The target was an Hcp1 family type VI secretion system effector.

Target sequence: MAIDMFLKVDGVTGESKDSNHTGWTDITSFSWGASQPGNMSVGGGGGAGKVNFNDLHVNALIDKSTTAILKHCASGKHLTKVELSVCKAGGQQVEYARITLEDVLVTSVQYTGADNGDTVGVTYAFQAAKVKQQYWEQTSAGGKGAESSAGWNIKENKEA

Starting minibinder: DDADEALQAALEELFEAYLEDPAGLQEELQKIKNPQIRFLAFFFFIFFLIEVAAQGIAPGDDRALRRRFRRFRRRFRRQQRAARAARRRAQ

In silico complex, binder last:
Amino acid sequence: MAIDMFLKVDGVTGESKDSNHTGWTDITSFSWGASQPGNMSVGGGGGAGKVNFNDLHVNALIDKSTTAILKHCASGKHLTKVELSVCKAGGQQVEYARITLEDVLVTSVQYTGADNGDTVGVTYAFQAAKVKQQYWEQTSAGGKGAESSAGWNIKENKEA
Amino acid sequence: DDADEALQAALEELFEAYLEDPAGLQEELQKIKNPQIRFLAFFFFIFFLIEVAAQGIAPGDDRALRRRFRRFRRRFRRQQRAARAARRRAQ
Repeated sequence: MAIDMFLKVDGVTGESKDSNHTGWTDITSFSWGASQPGNMSVGGGGGAGKVNFNDLHVNALIDKSTTAILKHCASGKHLTKVELSVCKAGGQQVEYARITLEDVLVTSVQYTGADNGDTVGVTYAFQAAKVKQQYWEQTSAGGKGAESSAGWNIKENKEA
Repeated sequence: DDADEALQAALEELFEAYLEDPAGLQEELQKIKNPQIRFLAFFFFIFFLIEVAAQGIAPGDDRALRRRFRRFRRRFRRQQRAARAARRRAQ
């Protein structure tokens, strides 16, 4: 794979052995979506139209974090923070994108079996009150370059 | 509608800024005055960049980047239309 992806769930320890993400959870893929309402708000700005966010879905293999995440789903207790780190694979691994979710509800834990496989997949779904996205230019020296970022308070429907 | 057109235009502006100089991306982003459009354009553009990285496309390969961006934009428009249609049927 040309990229490596890692999940950090606050207060939960996963099984990643990656030297830069020890104790995170390795993930295989994710999906997320948002849609704009069809009506641009008038008057007080963003208060009339609300951005619609789907939950963040993360695909992984079961690891020791899975039980803890399932307990949060069952209890409805919010997590303070969930982070998704996307890195370029290669000799020097450099993070180029990060998604940070705050005040997070685990809305789903879905197990998937594999025919003829001895591993079990899982999909986690997260709904957050706030989100931040970061991107770093990849420099020729292999370090993080210029940062670009944007944040959104989903609960209040405004820029954060 | 006008909001969709504004979002598509913002995505195109971010893409052209990225091709010229990725370091200027934050400055280009801040030129978008509507905060909702600004956030959504960046939100979807990051997914484009992740997709490009996953495919192993080199940053300077403008031809491959433009081809992937056109495909991404078509898929995005289809997804937005489908989401809107689904909401109308649920009403």

All structures and binding effects described here came from computational prediction, not from measurement.

The first mutant, A23S+F42Q+I50A+Q80F, gave a large predicted loss against its parent, the starting design. In the parent's helix 3, F42 had rested on target Q133 and S148 to A150, and I50 on target F30, V86 and A97. Binder Q80 had hydrogen-bonded to the target's A34 backbone, which a phenylalanine side chain cannot do. The mutant could not be placed reliably, so the loss of this bond and of hydrophobic packing was only a likely explanation.

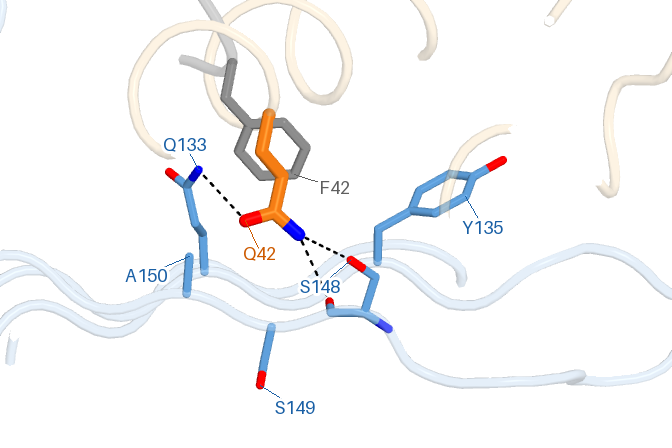
F42Q, with the old side chain in gray, the new one in orange, and target Q133, Y135 and S148 to A150 in blue. Throughout, dashed lines are the polar contacts of just the one model drawn; a bond that most other predictions lack is treated as absent in the text.

L25R+Q26N+L29V+L40I underperformed heavily in silico. In binder helix 2, L25 had lain against target Y135 and S148, whereas arginine only grazed Y135 and E137. The shorter N26 still touched target S148 but lost the hydrogen bonds to S148 and S149. Since I40 kept leucine's contacts with target Q36 and V51, and L29 had been marginal, loosening at positions 25 and 26 seemed the likelier cause.

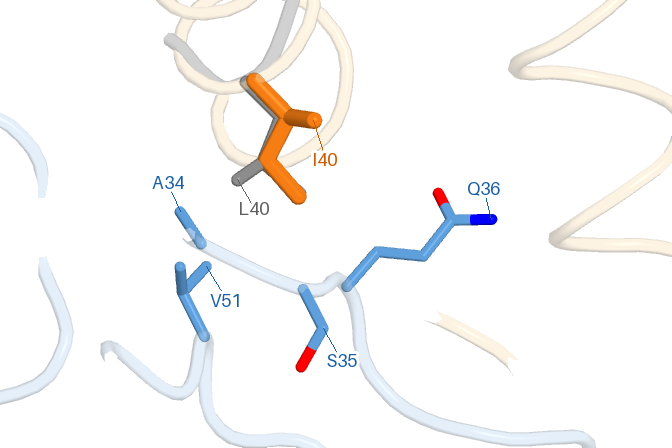
L40I beside target A34, S35, Q36 and V51.

Q36H+F42L produced a predicted loss. Histidine, early in binder helix 3, kept glutamine's contacts with target V51 and W152 and added hydrogen bonds to N157 and the G49 backbone. L42 touched the same target residues as F42, while binder L25 left target Y135. Leucine may have covered the strand surface less well than a flat ring, but the contacts did not clearly explain the result.

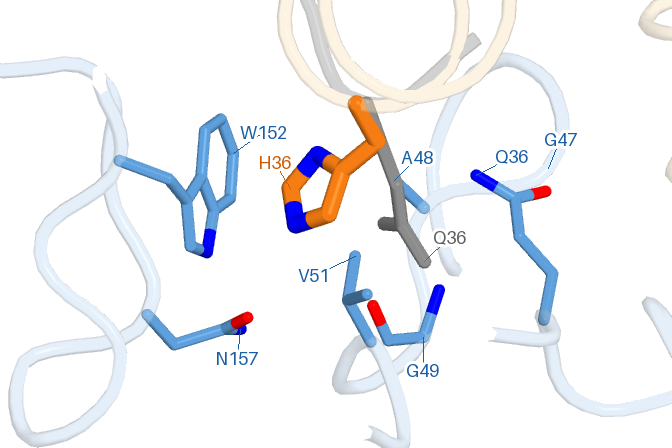
Q36H among target G49, V51, W152 and N157.

With Q26H+L29W+L49Y+A54V, the predicted loss was large. H26 hydrogen-bonded to target S148 but lacked glutamine's bond to the S149 backbone, and the bulky W29 found no lasting partner. Y49 and V54 retained the contacts with target Y135 and I3, respectively. Binder P22 and L25 came away from target E137 and Y135, suggesting that helix 2 and the loop before it had shifted.

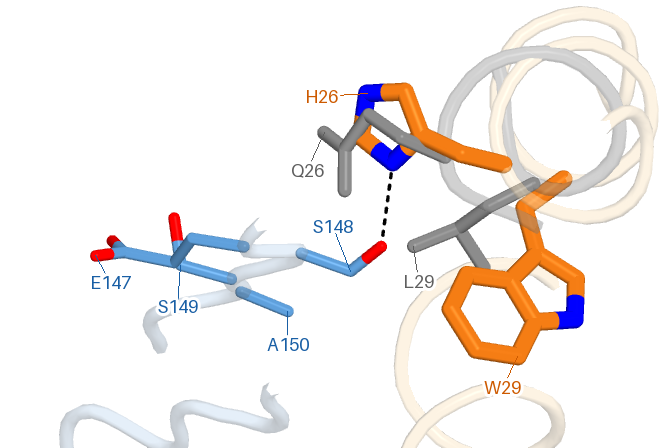
Q26H+L29W along target E147 to A150.

Y18I+F39N fell far below the parent in silico. Binder Y18 had only brushed target Y135, but F39, in helix 3, had nestled among target F53, V131, A150, G151 and W152. A small polar amide is a poor match for such a hydrophobic site, making F39N the main suspect, although the mutant yielded no trustworthy complex to inspect.

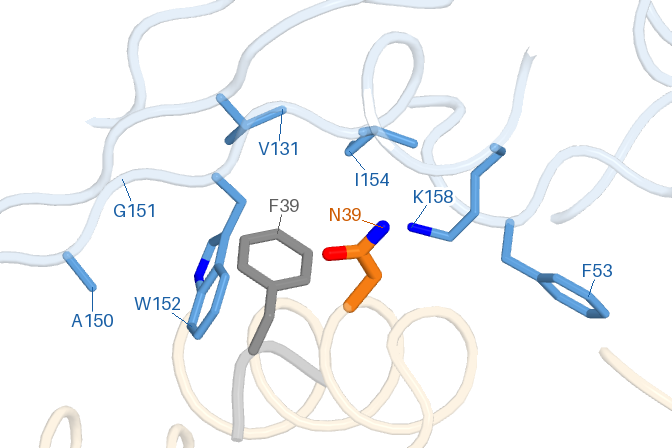
F39N with target F53, V131, A150, G151 and W152.

A3Q+D4G+N34M+A53G left predicted binding essentially unchanged. Position 3, in binder helix 1, traded target M40 for target Q36, and positions 4 and 34 had little or no contact before or after. G53 gave up most of alanine's packing on target Y96, while binder I50 gained a backbone hydrogen bond to that tyrosine. These changes either mattered little or cancelled out, and the starting design remained the parent.

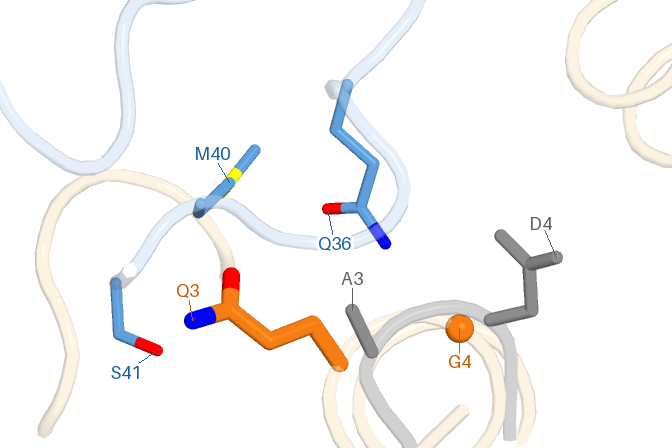
A3Q+D4G near target Q36, M40 and S41.

The mutant F39I+F42T underperformed in silico. I39 still met target A150, G151 and W152 but no longer reached F53 or V131. T42 kept only target A150 from the patch that phenylalanine had covered. Both replacements were smaller and beta-branched, so they probably filled their sites less completely, even though isoleucine was still hydrophobic.

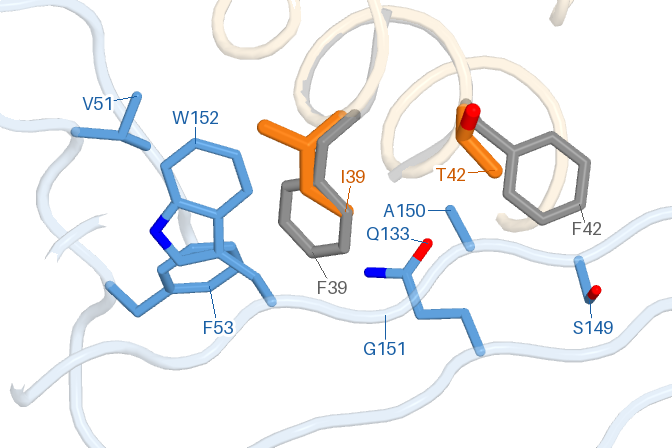
F39I+F42T facing target F53, Q133 and A150 to W152.

I50F+A54V, both late in binder helix 3, resulted in a predicted loss. F50 kept isoleucine's contacts with target F30, V86 and A97 and added Y96, but V54 only skimmed target I3, against which alanine had sat. The extra bulk may have propped this end of the helix away from the target.

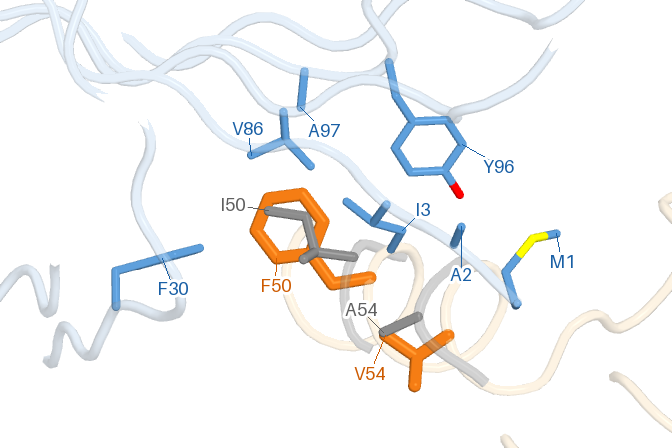
I50F+A54V with target I3, F30, V86, Y96 and A97.

A23S+K33E+I46F+F47Q outperformed the parent in silico. In helix 3, I46 had touched only target Y135, whereas F46 spread across A97, I99, Q133, Q134 and Y135. Q47 exchanged phenylalanine's packing on target F30 and W32 for a hydrogen bond to the W32 backbone. The binder loop positions 23 and 33 stayed marginal or out of contact. A ring filling spare room and an amide satisfying a strand's backbone plausibly explained the gain, though neither was tested alone. All four mutations were carried into the new parent.

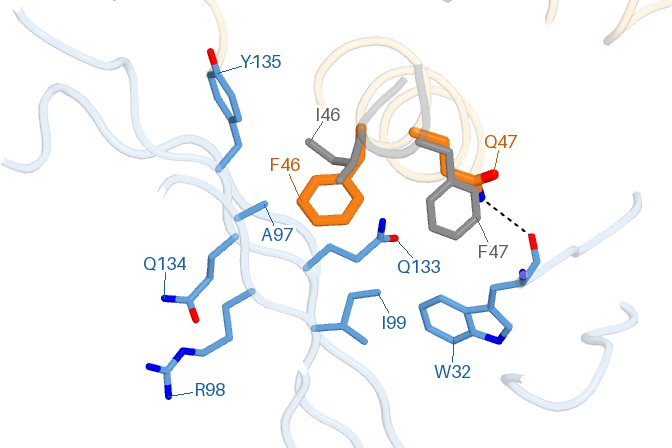
I46F+F47Q against target W32, A97, I99 and Q133 to Y135.

On this parent, S23Y+Q36F brought a large predicted loss. Y23 settled onto target E137 and A146, which serine had hardly reached, and hydrogen-bonded to the Q138 backbone. F36 kept the packing on target V51 and W152 and added N157, but forfeited glutamine's hydrogen bonds to target Q36 and the G49 backbone. Those polar links may have been worth more than the new contacts.

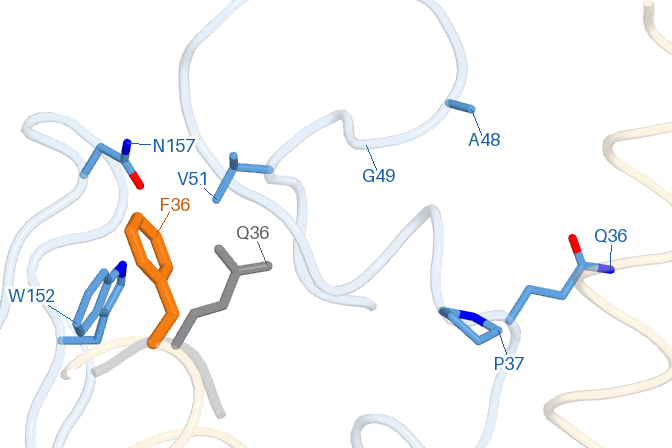
Binder Q36F beside target Q36, G49, V51, W152 and N157.

Q26R+F43E+F46I+R87Q also underperformed by a wide margin in silico. E43 stayed on target W32 to A34 and gained a backbone hydrogen bond, but lost F53 and Q133, while I46 retained only target Q133. R26 bonded to the target's E147 backbone instead of S148 and S149, and Q87 swapped packing on target G38 for a bond to its backbone and contact with P37. Putting a charge where a ring had packed was probably costly, as was the shrunken footprint at position 46.

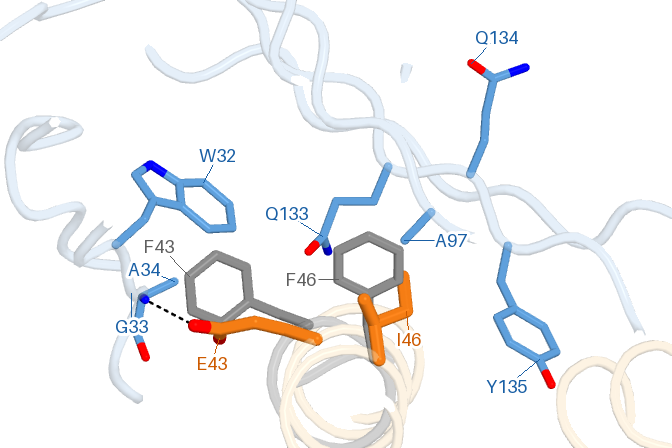
F43E+F46I with target W32 to A34 and Q133 to Y135.

For I37M+F39I+F44Y+L49F, the result was a predicted loss. Y44 hydrogen-bonded to the backbone of target A34, which F44 had only grazed, and F49 added target Y96 to leucine's contact with Y135. Binder position 37 stayed off the interface. However, I39 again fell short of target F53 and V131, and binder F46 lost target Y135, which apparently outweighed the additions.

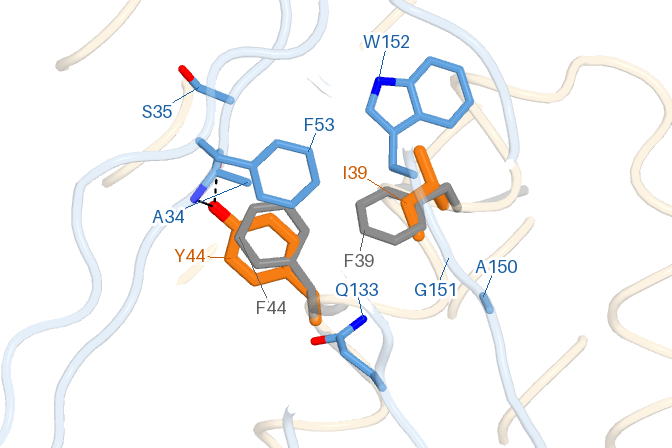
F39I+F44Y near target A34, F53 and A150 to W152.

R38K+F39A+F43V+G56D trailed the parent badly in silico. K38 preserved the salt bridge to target E159, and D56, in a binder loop, formed a new one with target K88. Yet A39 touched only target W152, and V43 lost target F53 and Q133. With both rings gone, neither position reached target F53, and an added charge pair seemed unable to make up for that hydrophobic packing.

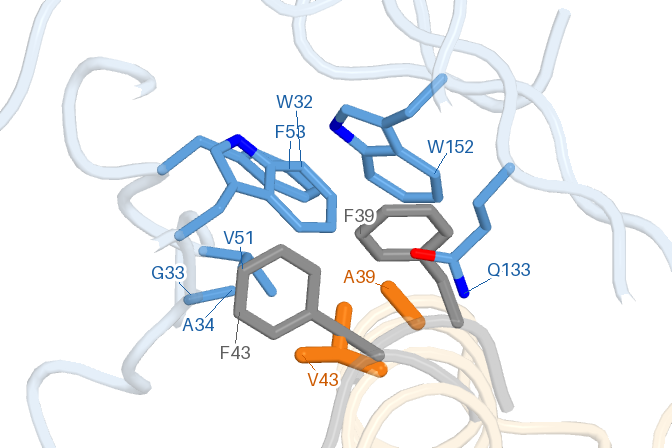
F39A+F43V among target W32, A34, F53, Q133 and W152.

D4E+L25V+A54L+R87S led to a large predicted loss. V25 still touched target S148, S87 lost arginine's contact with target G38, and binder position 4 remained unengaged. L54 stayed on target I3, but binder I50 lost target F30 and A97, and binder Q26 lost its backbone hydrogen bond to S148. Leucine may have been too large for position 54, levering the neighbouring helical turn off its patch.

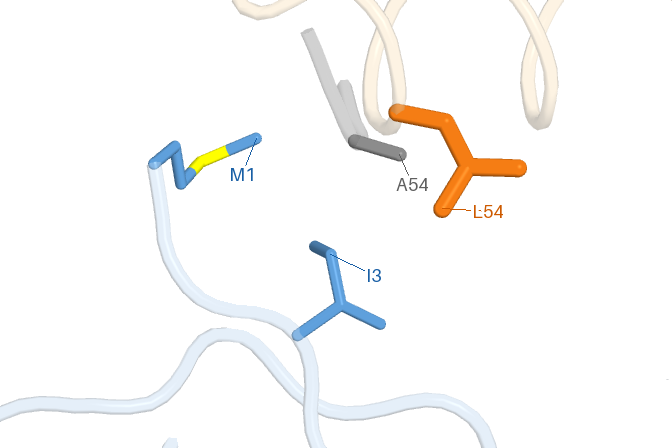
A54L next to target M1 and I3.

A3S+Y18P+F43Q+F46I underperformed severely in silico. Q43 hydrogen-bonded to the target's A34 backbone but, like glutamate and valine before it, did not reach target F53. I46 kept only target Q133 and Y135 from the ring's broader patch. In binder helix 1, S3 bonded to target Q36, which alanine had merely brushed, and P18 lost tyrosine's faint contact with target Y135. Thinner packing at positions 43 and 46 probably contributed, and proline, which lacks the backbone NH used in helical hydrogen bonds, may also have disturbed helix 1.

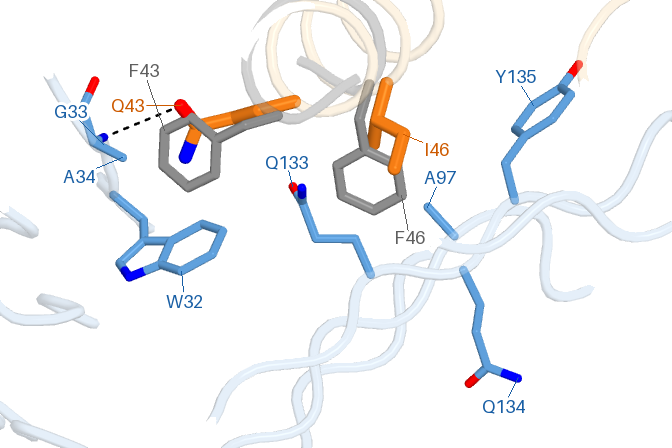
F43Q+F46I facing target W32 to A34, A97 and Q133 to Y135.

A53L+A85R delivered a predicted gain. In helix 3, A53 had touched only target Y96, and the longer leucine kept that contact while extending to Q138. Position 85, in binder helix 4, made no stable contact as either residue. Better packing at 53 was therefore the likelier cause, although an indirect effect of arginine could not be excluded. Both mutations joined the parent.

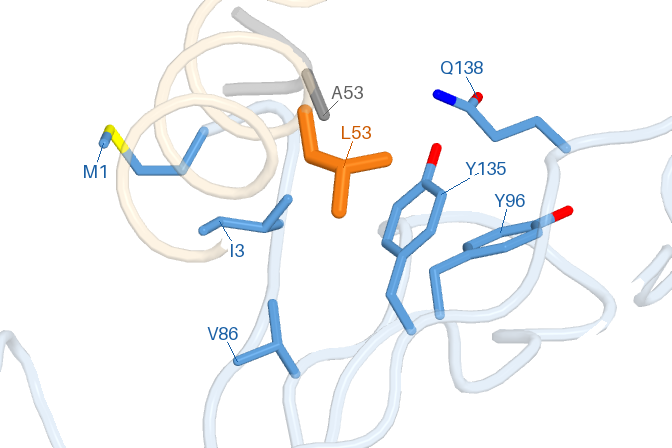
A53L among target I3, V86, Y96, Y135 and Q138.

Against the updated parent, A3V+L49F+L53F+G56Q showed a large predicted loss. Binder F53 kept leucine's contacts with target Y96 and Q138 and added Y135, which position 49 touched as either leucine or phenylalanine. Meanwhile, binder F46 lost that same tyrosine, so the two new rings may have crowded it out. V3 rested on target Q36 but gave up the backbone hydrogen bond there and the contact with target M40. Binder Q56 leaned on target A2, which glycine had only grazed, and binder Q80 gained bonds to the target backbone, apparently without compensating.

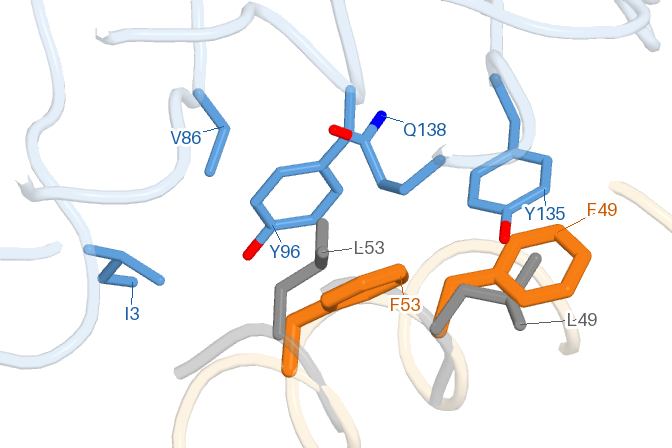
L49F+L53F beside target Y96, Y135 and Q138.

The best design overall was therefore the parent carrying A23S+K33E+I46F+F47Q+A53L+A85R. It far outperformed the starting design in silico, and its interface was predicted with confidence.

Final minibinder: DDADEALQAALEELFEAYLEDPSGLQEELQKIENPQIRFLAFFFFFQFLIEVLAQGIAPGDDRALRRRFRRFRRRFRRQQRAARRARRRAQ

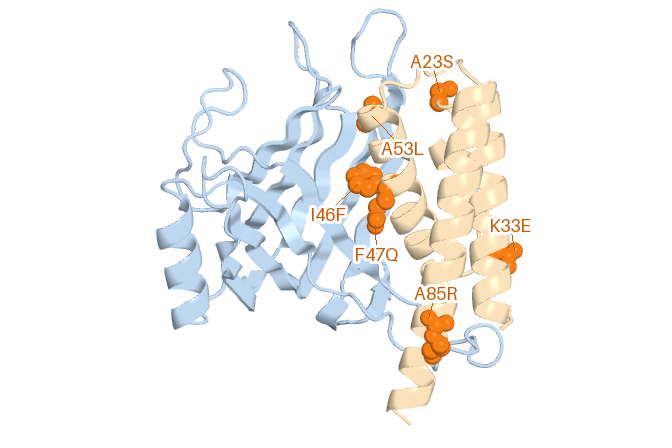
The whole final complex, with the target in pale blue, the binder in pale orange, and the side chains that differ from the start as orange spheres.

For this target, the predictions favored a row of aromatic side chains along binder helix 3, laid across the target's strands. F39 filled the site formed by target F53, V131 and A150 to W152, and F42 covered target Q133 and S148 to A150. F43 linked target W32 to A34 with F53, while F46 spanned target A97, I99 and Q133 to Y135. Every mutant that replaced one of these rings with an aliphatic, polar or charged side chain underperformed in silico, although each also carried other mutations. Further along the helix, the predictions preferred aliphatic residues: L49 on target Y135, I50 on target F30 and A97, L53 on target Y96 and Q138, and a small A54 on target I3.

Around this core, the favored design used glutamines at binder positions 26, 36 and 47 to bond to the backbone of target S149, G49 and W32, respectively, and kept R38 paired with target E159. The changes to avoid, as far as these combined mutations could show, were shrinking the core rings, replacing Q26 or Q36, putting rings at positions 49, 50 or 53, and enlarging position 54. New hydrogen bonds or salt bridges never restored predicted binding in a mutant that had lost a core ring.